# Reshaping a minibinder for an ankyrin repeat protein

Our target was an ankyrin repeat domain-containing protein from Planctomycetaceae: MNYDDLFLSLDDSNGVKELQQFIAEGGDLQQVHSVSGWSLLHSACEHQNKSLICALAEADGRLLNTRAACGYPPIFQALDIDIDGAIQTGHQMTFETTRLMLELGADSKMRDQEQRTLRELAQVYGDLVVAEFDKFVAPLL

We began with this 73-residue minibinder: MSKPKTFEEYVERRFDESIENMNKSNKEPPFSKEEKEYIVLAATIRFLRMAKESGAKYLPDYIKKKLEEFLNQ

Predicted structure:
């Protein structure tokens, strides 16, 4: 299985098994999807797939800070989906994916492709989101 | 459910899932008009970024149509 095919299939129930097989065959995780420019870790964050995030970080810790082709770090993907998912559902905003990335050692000082910090990205969504960010994420920075 | 064959198909599925989540919300009290407008803004920001990354030219129209339907419910 090539990298781009793995990328599109990684979000299903067999994702960790397919990842392990790709690694066992000598596959290189330091790539991005040829169209999206996302790494596998960006996709894992987008799906909030904790087991896959942990598996990728264990397999190659450099992925935690490997930017997408556009310059977007994976932790910014995690922050964006944590906010958007909570807003869409009306659920409490607990930032569980972002917090997992920080616990795994993602660099909290990175800026996105528009030179925003994590907190500045949260500010795009408004003051209420920033208040929740300051409660749940800022203590881990 | 079949896996997407392109990143563009992937973005469409993610957006449809987002709309489904918003429609299935059991929030009490229900979303106000102002809250719906905020949700649409947040979704627009996120999915326009994904469309840019995918190179999809039709995705802004798809997003606009689905968000208008959500606002009119």
């Amino acid at each position: 299985m090539n990298y781009d095919d793995l990328f599109l299939s990684l979000d299903d129930s067999n994702g960790v098994k397919e990842l392990q097989q790709f690694i066992a065959e000598g596959g290189d995780l330091q790539q991005v999807h040829s169209v999206s420019g996302w790494s596998l870790l960006h996709s894992a964050c987008e799906h909030q797939n904790k087991s896959l995030i942990c598996a990728l970080a264990e397999a190659d810790g450099r992925l935690l800070n490997t930017r997408a082709a556009c310059g977007y770090p994976p932790i910014f993907q995690a922050l964006d989906i944590d906010i958007d998912g909570a807003i869409q559902t009306g659920h409490q905003m607990t930032f569980e994916t972002t917090r997992l990335m920080l616990e795994l050692g993602a660099d909290s000082k990175m800026r996105d492709q528009e030179q925003r910090t994590l907190r500045e990205l949260a500010q795009v969504y408004g003051d209420l989101v920033v208040a929740e960010f300051d409660k749940f994420v800022a203590p881990l920075l | 459910m079949s896996k997407p064959k392109t990143f563009e198909e992937y973005v469409e599925r993610r957006f449809d899932e987002s709309i489904e989540n918003m429609n299935k919300s059991n929030k009490e009290p229900p979303f106000s008009k102002e809250e719906k407008e905020y949700i649409v803004l947040a979704a627009t920001i996120r999915f326009l970024r994904m469309a840019k990354e995918s190179g999809a030219k039709y995705l802004p129209d798809y997003i606009k149509k689905k968000l208008e339907e959500f606002l009119n419910q």

Let's look at the site. On one side, the target offered the rings of Phe7, Trp38 and His47, met largely by the binder's first helix. In the middle lay the target's acidic Glu46, Asp80 and Asp84, facing binder arginines. Beyond them, target Ile87, Val124 and Tyr125 formed a hydrophobic surface for the second helix.

All the structures and outcomes here were computed, not measured. Each round began from the best design so far, which I'll call the working design.

## Round 1

With Phe47→Trp, predicted binding came out weaker than for the starting design. In the binder's second helix, Phe47 had only grazed target Asp84 and Gln88. The larger indole may have been hard to fit beside these polar groups, but the variant could not be placed reliably on the target. We kept phenylalanine.

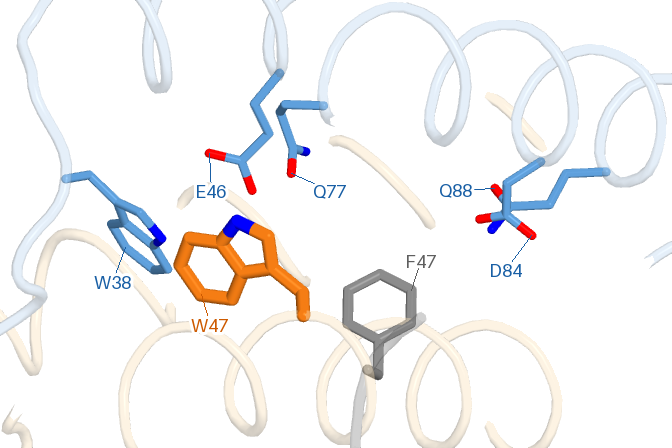
Phe47→Trp, with the old side chain gray, the new one orange, and target residues including Asp84 and Gln88 blue. The close-ups each come from a single predicted structure, whose polar contacts are dashed; the text goes by what most predictions agree on, which may be fewer bonds.

## Round 2

The computed effect of Thr6→Trp on binding was negative. Thr6, in the binder's opening loop, had brushed target Leu8. A large ring could in principle cover a leucine, but no dependable complex emerged, and so slight an original contact did not explain the loss.

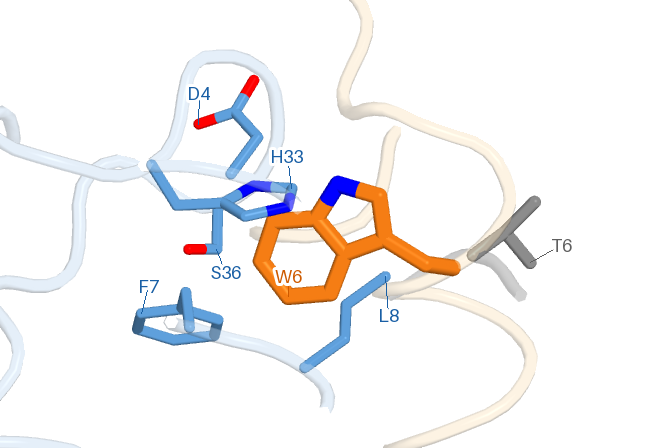
Thr6→Trp laid onto the earlier design's pose, with target Phe7, Leu8 and His33.

## Round 3

Tyr10→Phe/Phe47→Tyr/Met50→Glu/Glu53→Gly weakened predicted binding and left the binder's placement uncertain. The set removed the groups through which binder Tyr10 and Glu53 had hydrogen-bonded to target His47 and Trp38, respectively. It also put a negative charge where Met50 had rested against target Trp38 and the acidic Glu46. Any of these could have hurt, as could the extra hydroxyl at binder position 47.

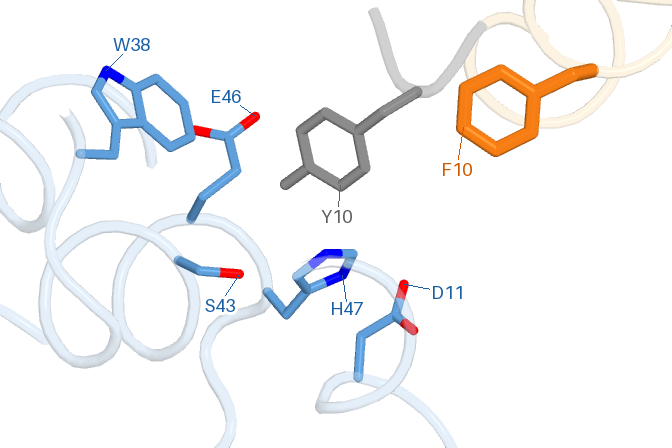
Tyr10→Phe laid onto the earlier design's pose, with target Trp38, Glu46 and His47.

## Round 4

The Lys5→Gln/Ser18→Thr/Phe31→Gln/Ala42→Leu form was predicted to grip the target less tightly. The binder's loop residues Lys5 and Phe31 had made only glancing contacts, while its Ser18 hydrogen-bonded to target Gln88. Ala42, on the second helix, had nestled against target Ile87 and Tyr125. Leucine may have crowded that spot, but without a trustworthy structure I couldn't single it out.

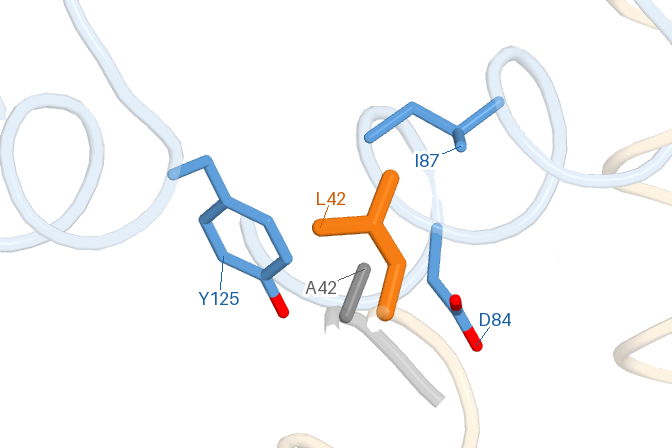
Ala42→Leu laid onto the earlier design's pose, with target Asp84, Ile87 and Tyr125.

## Round 5

Next came Tyr10→Lys/Met22→Arg/Glu53→Asp/Lys65→Glu, and the computed verdict was an impaired binder. No clear binding arrangement was found. Binder Tyr10 had lain against target Trp38 and His47, Met22 against target Gln88, and Glu53 against target Trp38; Lys65, on the third helix, had no lasting contact. Losing the tyrosine ring was one plausible cause among several.

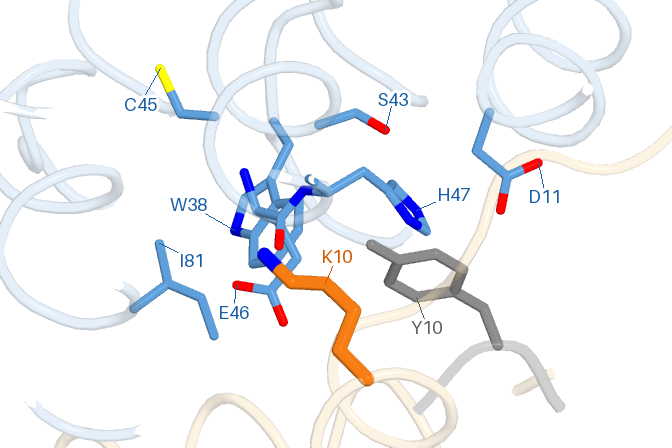
Tyr10→Lys laid onto the earlier design's pose, with target Trp38, Glu46 and His47.

## Round 6

Our calculations indicated that Phe7→Leu disfavored complex formation. On the first helix, the binder's Phe7 had sat against the target's own Phe7, Ser36 and Trp38. The leucine's contacts could not be established, but since it is also hydrophobic, the loss suggested that this patch preferred a broad, flat ring. The starting sequence remained our working design.

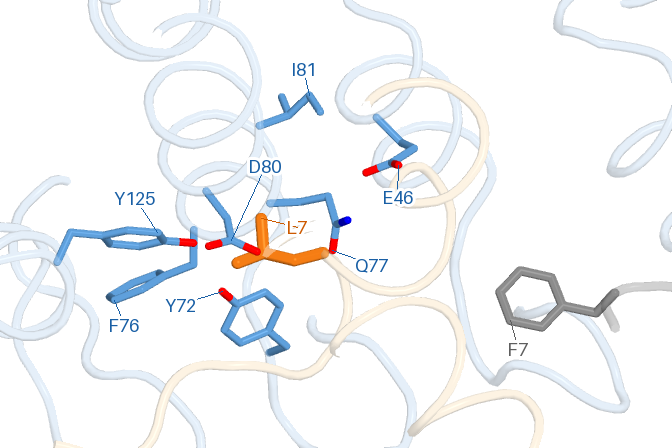
Phe7→Leu laid onto the earlier design's pose, with target residues including Glu46, Tyr72 and Asp80.

## Round 7

With Glu53→Asp, predicted binding came out stronger than for the working design. On the binder's second helix, glutamate had both leaned on target Trp38 and hydrogen-bonded to it. Aspartate, one methylene shorter, kept just the hydrogen bond, perhaps giving up less flexibility to make it. We carried it forward. Notice that this same substitution had been part of the losing set in round 5: a group's result need not describe each member.

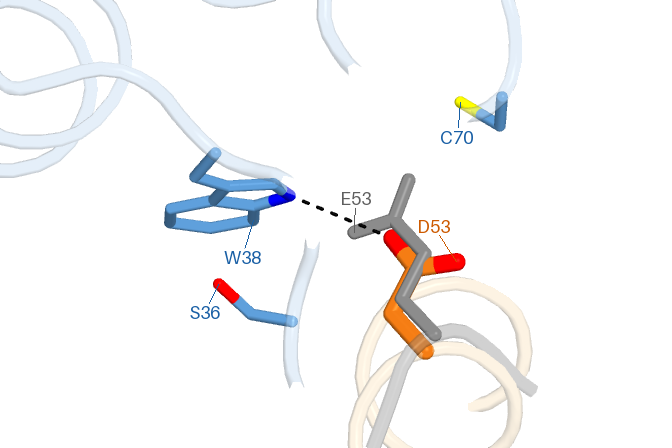
Glu53→Asp, with target Ser36, Trp38 and Cys70.

## Round 8

The modelled effect of Thr6→Val/Phe7→Val/Arg14→Lys/Ile39→Leu on binding was strongly negative, and no convincing pose emerged. The binder lost its Phe7 ring, next to the peripheral Thr6, and changed shape where Ile39 had met target Ile87. Its Arg14 had engaged both the side chain and backbone of target Glu46, which lysine might struggle to do despite having the same charge. These possible costs could not be separated.

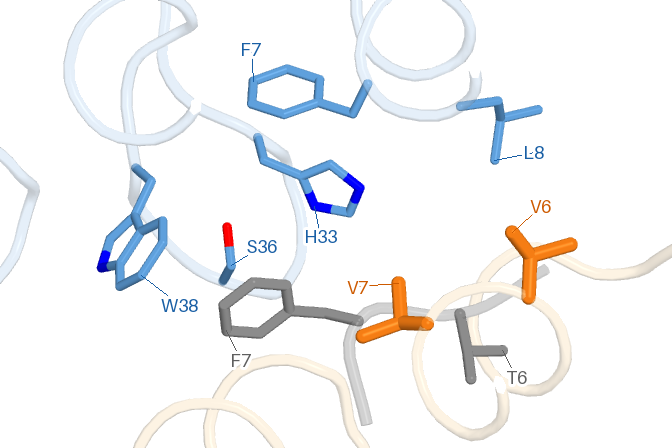
Phe7→Val and Thr6→Val, with target Phe7, Leu8 and Trp38.

## Round 9

Met22→Ile/Leu41→Asn/Ala42→Ser/Phe70→Trp greatly improved predicted binding. Binder Ser42 kept alanine's contacts with target Ile87 and Tyr125 and added a hydrogen bond to target Asp84, as did the backbone of binder Ala43. A small hydroxyl side chain seemed well suited to this boundary between hydrophobic and acidic surfaces.

Elsewhere on the binder, Ile22 still met target Gln88, Asn41 now skimmed target Val124 and Tyr125, and position 70 remained without a steady contact. Binder Tyr10 gained contact with target Leu8, while Tyr38 lost its hydrogen bond to the backbone of target Tyr125. Serine was a tempting explanation, but it was never tested alone. All four substitutions joined Asp53 in the working design.

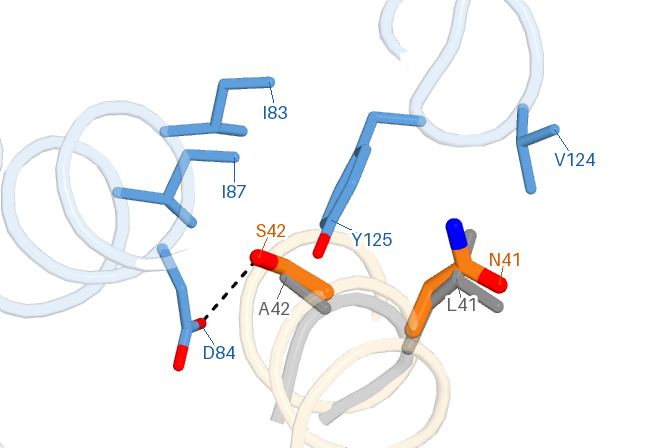
Ala42→Ser and Leu41→Asn, with target Asp84, Ile87, Val124 and Tyr125.

## Round 10

The Tyr10→Phe form was predicted to grip the target far less tightly. The ring, on the binder's first helix, still touched target Trp38 and His47 and exchanged target Leu8 for Glu46, but the hydrogen bond to His47 was gone. Only a hydroxyl had been removed, which suggested that this bond mattered greatly, perhaps also by positioning the ring.

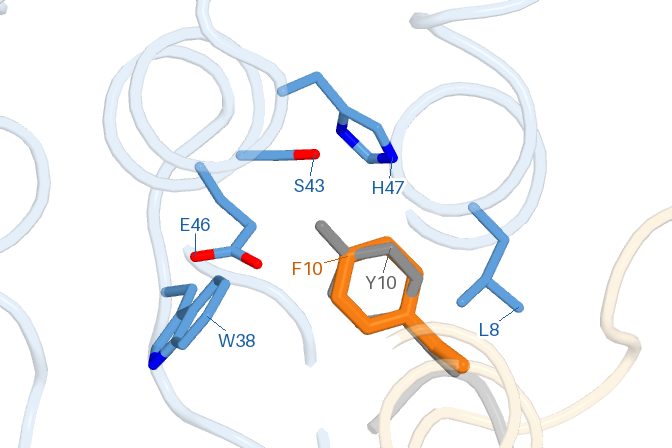
Tyr10→Phe, with target Leu8, Trp38, Glu46 and His47.

## Round 11

For Lys3→Arg/Tyr38→Arg/Asn41→Tyr/Arg49→Thr, the computed verdict was a severely impaired binder, with no well-defined position on the target. Binder Arg49 had touched target Tyr72, hydrogen-bonded to Gln77 and formed a salt bridge with Asp80; threonine lacks both its reach and its charge. Binder Tyr38 had covered target Ile87 and Val129, probably a poor home for arginine's charge. The changes at Lys3, which had paired with target Asp11, and at the lightly engaged Asn41 may also have contributed.

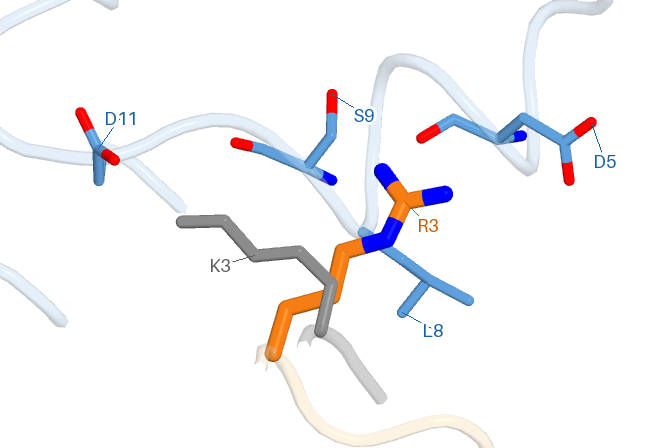
Lys3→Arg laid onto the earlier design's pose, with target Asp5, Ser9 and Asp11.

## Round 12

Our calculations indicated that Ile45→Tyr strongly disfavored complex formation. On the second helix, tyrosine retained isoleucine's contacts with target Val124 and Tyr125 and also reached target Leu121. Binder Lys3 even gained a salt bridge with target Glu18. However, the backbone hydrogen bond from binder Ala43 to target Asp84 disappeared. The larger ring may have nudged the helix out of place, at a cost the added contacts did not repay.

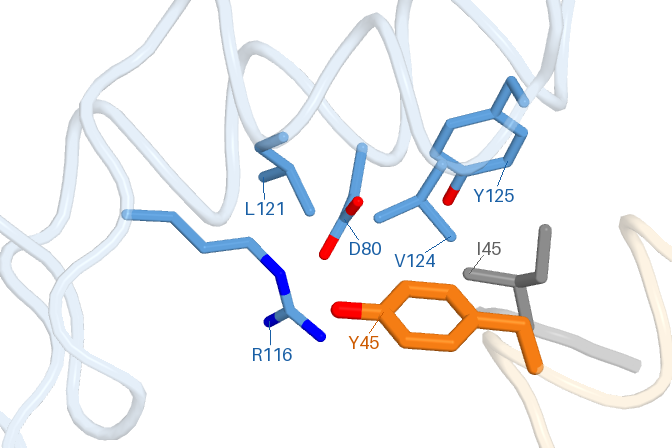
Ile45→Tyr, with target Leu121, Val124 and Tyr125.

## Round 13

With Asn21→His/Ile39→Leu/Arg46→Tyr/Met50→His, predicted binding came out far weaker than for the working design. From the second helix, Arg46 had formed salt bridges with both target Glu46 and Asp84, which neutral tyrosine cannot do. That was my leading suspect, but the new geometry was unresolved. The set also altered binder Met50 against target Trp38, Ile39 against target Ile87, and Asn21 at the fringe of target Gln88.

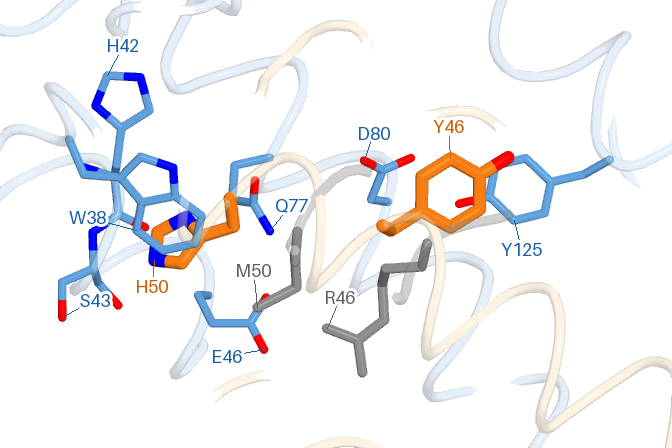
Arg46→Tyr and Met50→His laid onto the earlier design's pose, with target Trp38, Glu46 and Asp80.

## Round 14

The predicted effect of Phe7→Trp/Asn23→Gln/Ser42→Thr/Ala43→Ser on binding was strongly negative. Binder Trp7 added contact with target Val35, and position 23 still had no steady partner. Thr42 lost hold of target Asp84 and Ile87, while Ser43 hydrogen-bonded to target Gln88 in place of the backbone bond to Asp84. Binder Ile45 also left target Val124 and Tyr125, and Arg46 left target Asp80. Despite gains at binder Lys3 and Tyr38, this looked like a poorly seated second helix, though no single substitution could be blamed.

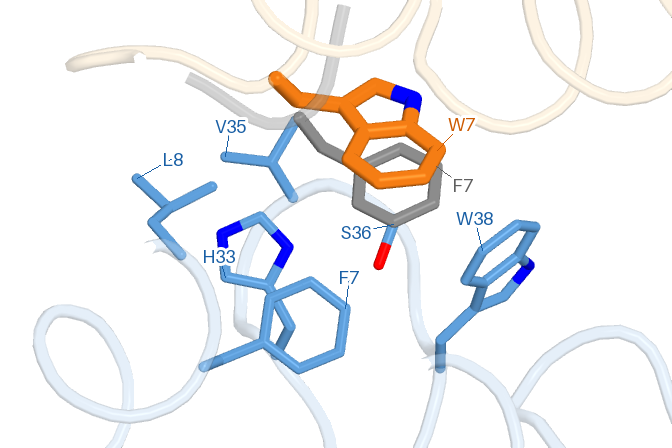
Phe7→Trp, with target Phe7, His33, Val35 and Trp38.

## Round 15

Arg14→Ser greatly weakened predicted binding. This first-helix arginine had lain along target Glu46 and His47, making a salt bridge to the glutamate and a hydrogen bond to its backbone. The variant gave no reliable complex; presumably a short, uncharged serine could not replace that anchor.

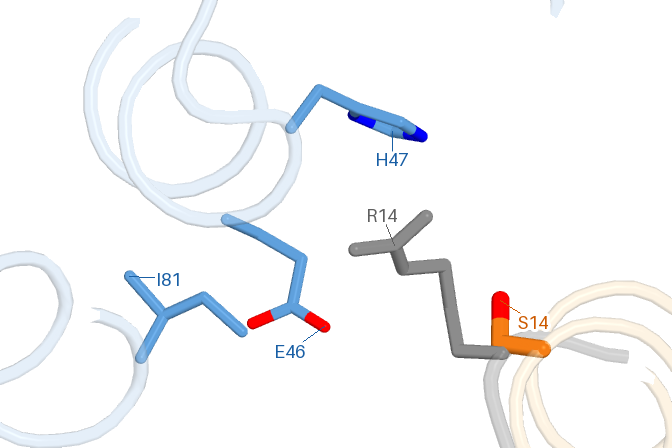
Arg14→Ser, with target Glu46, His47 and Ile81.

## Round 16

The Tyr10→His form was predicted to hold the target far less tightly. Histidine found a hydrogen bond to target Glu46 but gave up tyrosine's bond to target His47 and its packing against Leu8, Trp38 and His47. Binder Arg14 also lost contact with target His47. The smaller, polar ring apparently could not fill tyrosine's place.

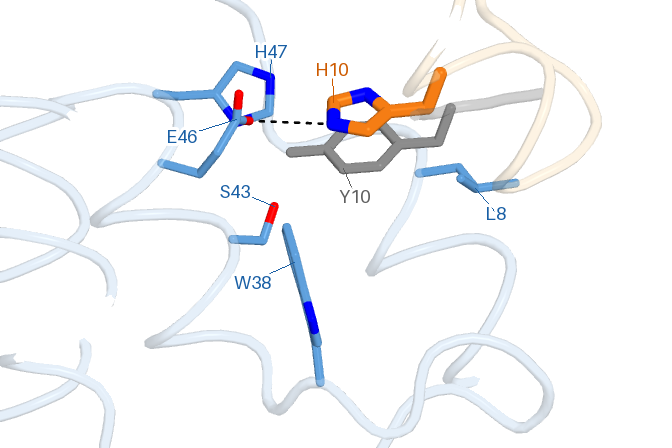
Tyr10→His, with target Leu8, Trp38, Glu46 and His47.

## Round 17

For Lys3→His, the computed verdict was an impaired binder. In the opening loop, lysine's salt bridge with target Asp11 gave way to histidine resting against target Leu8 and Ser9, while binder Tyr10 lost its own contact with that leucine. Histidine is mostly neutral, so the missing charge was a reasonable explanation. We kept lysine.

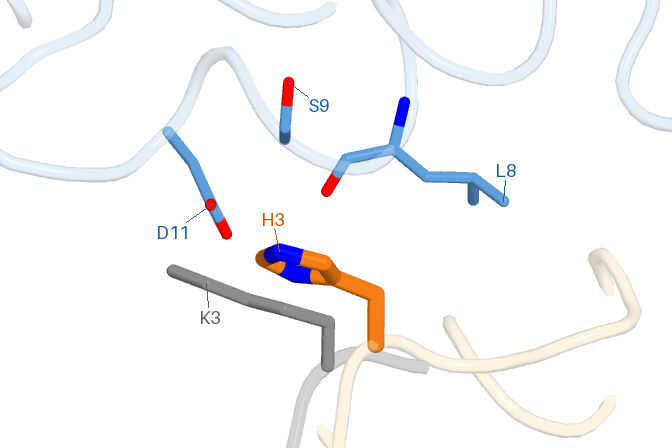
Lys3→His, with target Leu8, Ser9 and Asp11.

## What this target wants

The best design overall came from round 9. It carried Met22→Ile/Leu41→Asn/Ala42→Ser/Glu53→Asp/Phe70→Trp and was predicted to bind far better than the start, with a confidently modelled interface.

Here is its sequence: MSKPKTFEEYVERRFDESIENINKSNKEPPFSKEEKEYIVNSATIRFLRMAKDSGAKYLPDYIKKKLEEWLNQ

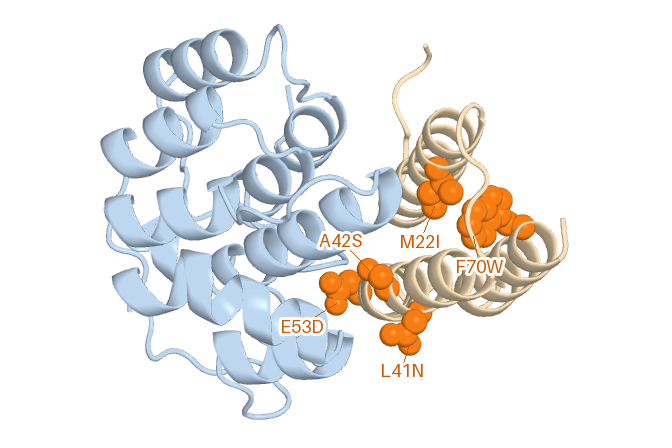
The whole final complex, with the target pale blue, the binder pale orange, and side chains that differ from the start as orange spheres.

So what should you take away? At the target's aromatic patch, the predictions favored phenylalanine at binder position 7, tyrosine at 10 with its hydroxyl reaching target His47, and a short aspartate at 53 bonding to target Trp38, beside binder Met50.

Across the acidic center, they favored keeping binder arginines 14, 46 and 49, although only Arg14 was tested alone. At the edge, binder Lys3 supplied a charge for target Asp11.

Along the hydrophobic surface, the favored binder retained Tyr38, Ile39 and Ile45, with small residues at 42 and 43 hydrogen-bonding to target Asp84. The evidence for Ser42 came only from grouped substitutions.

The predictions argued against removing those positive charges, trimming the rings or hydroxyl at binder positions 7 and 10, or adding bulk at 6, 45, 47 and possibly 42. Well-placed hydrogen bonds and a close fit appeared to matter more than extra contacts.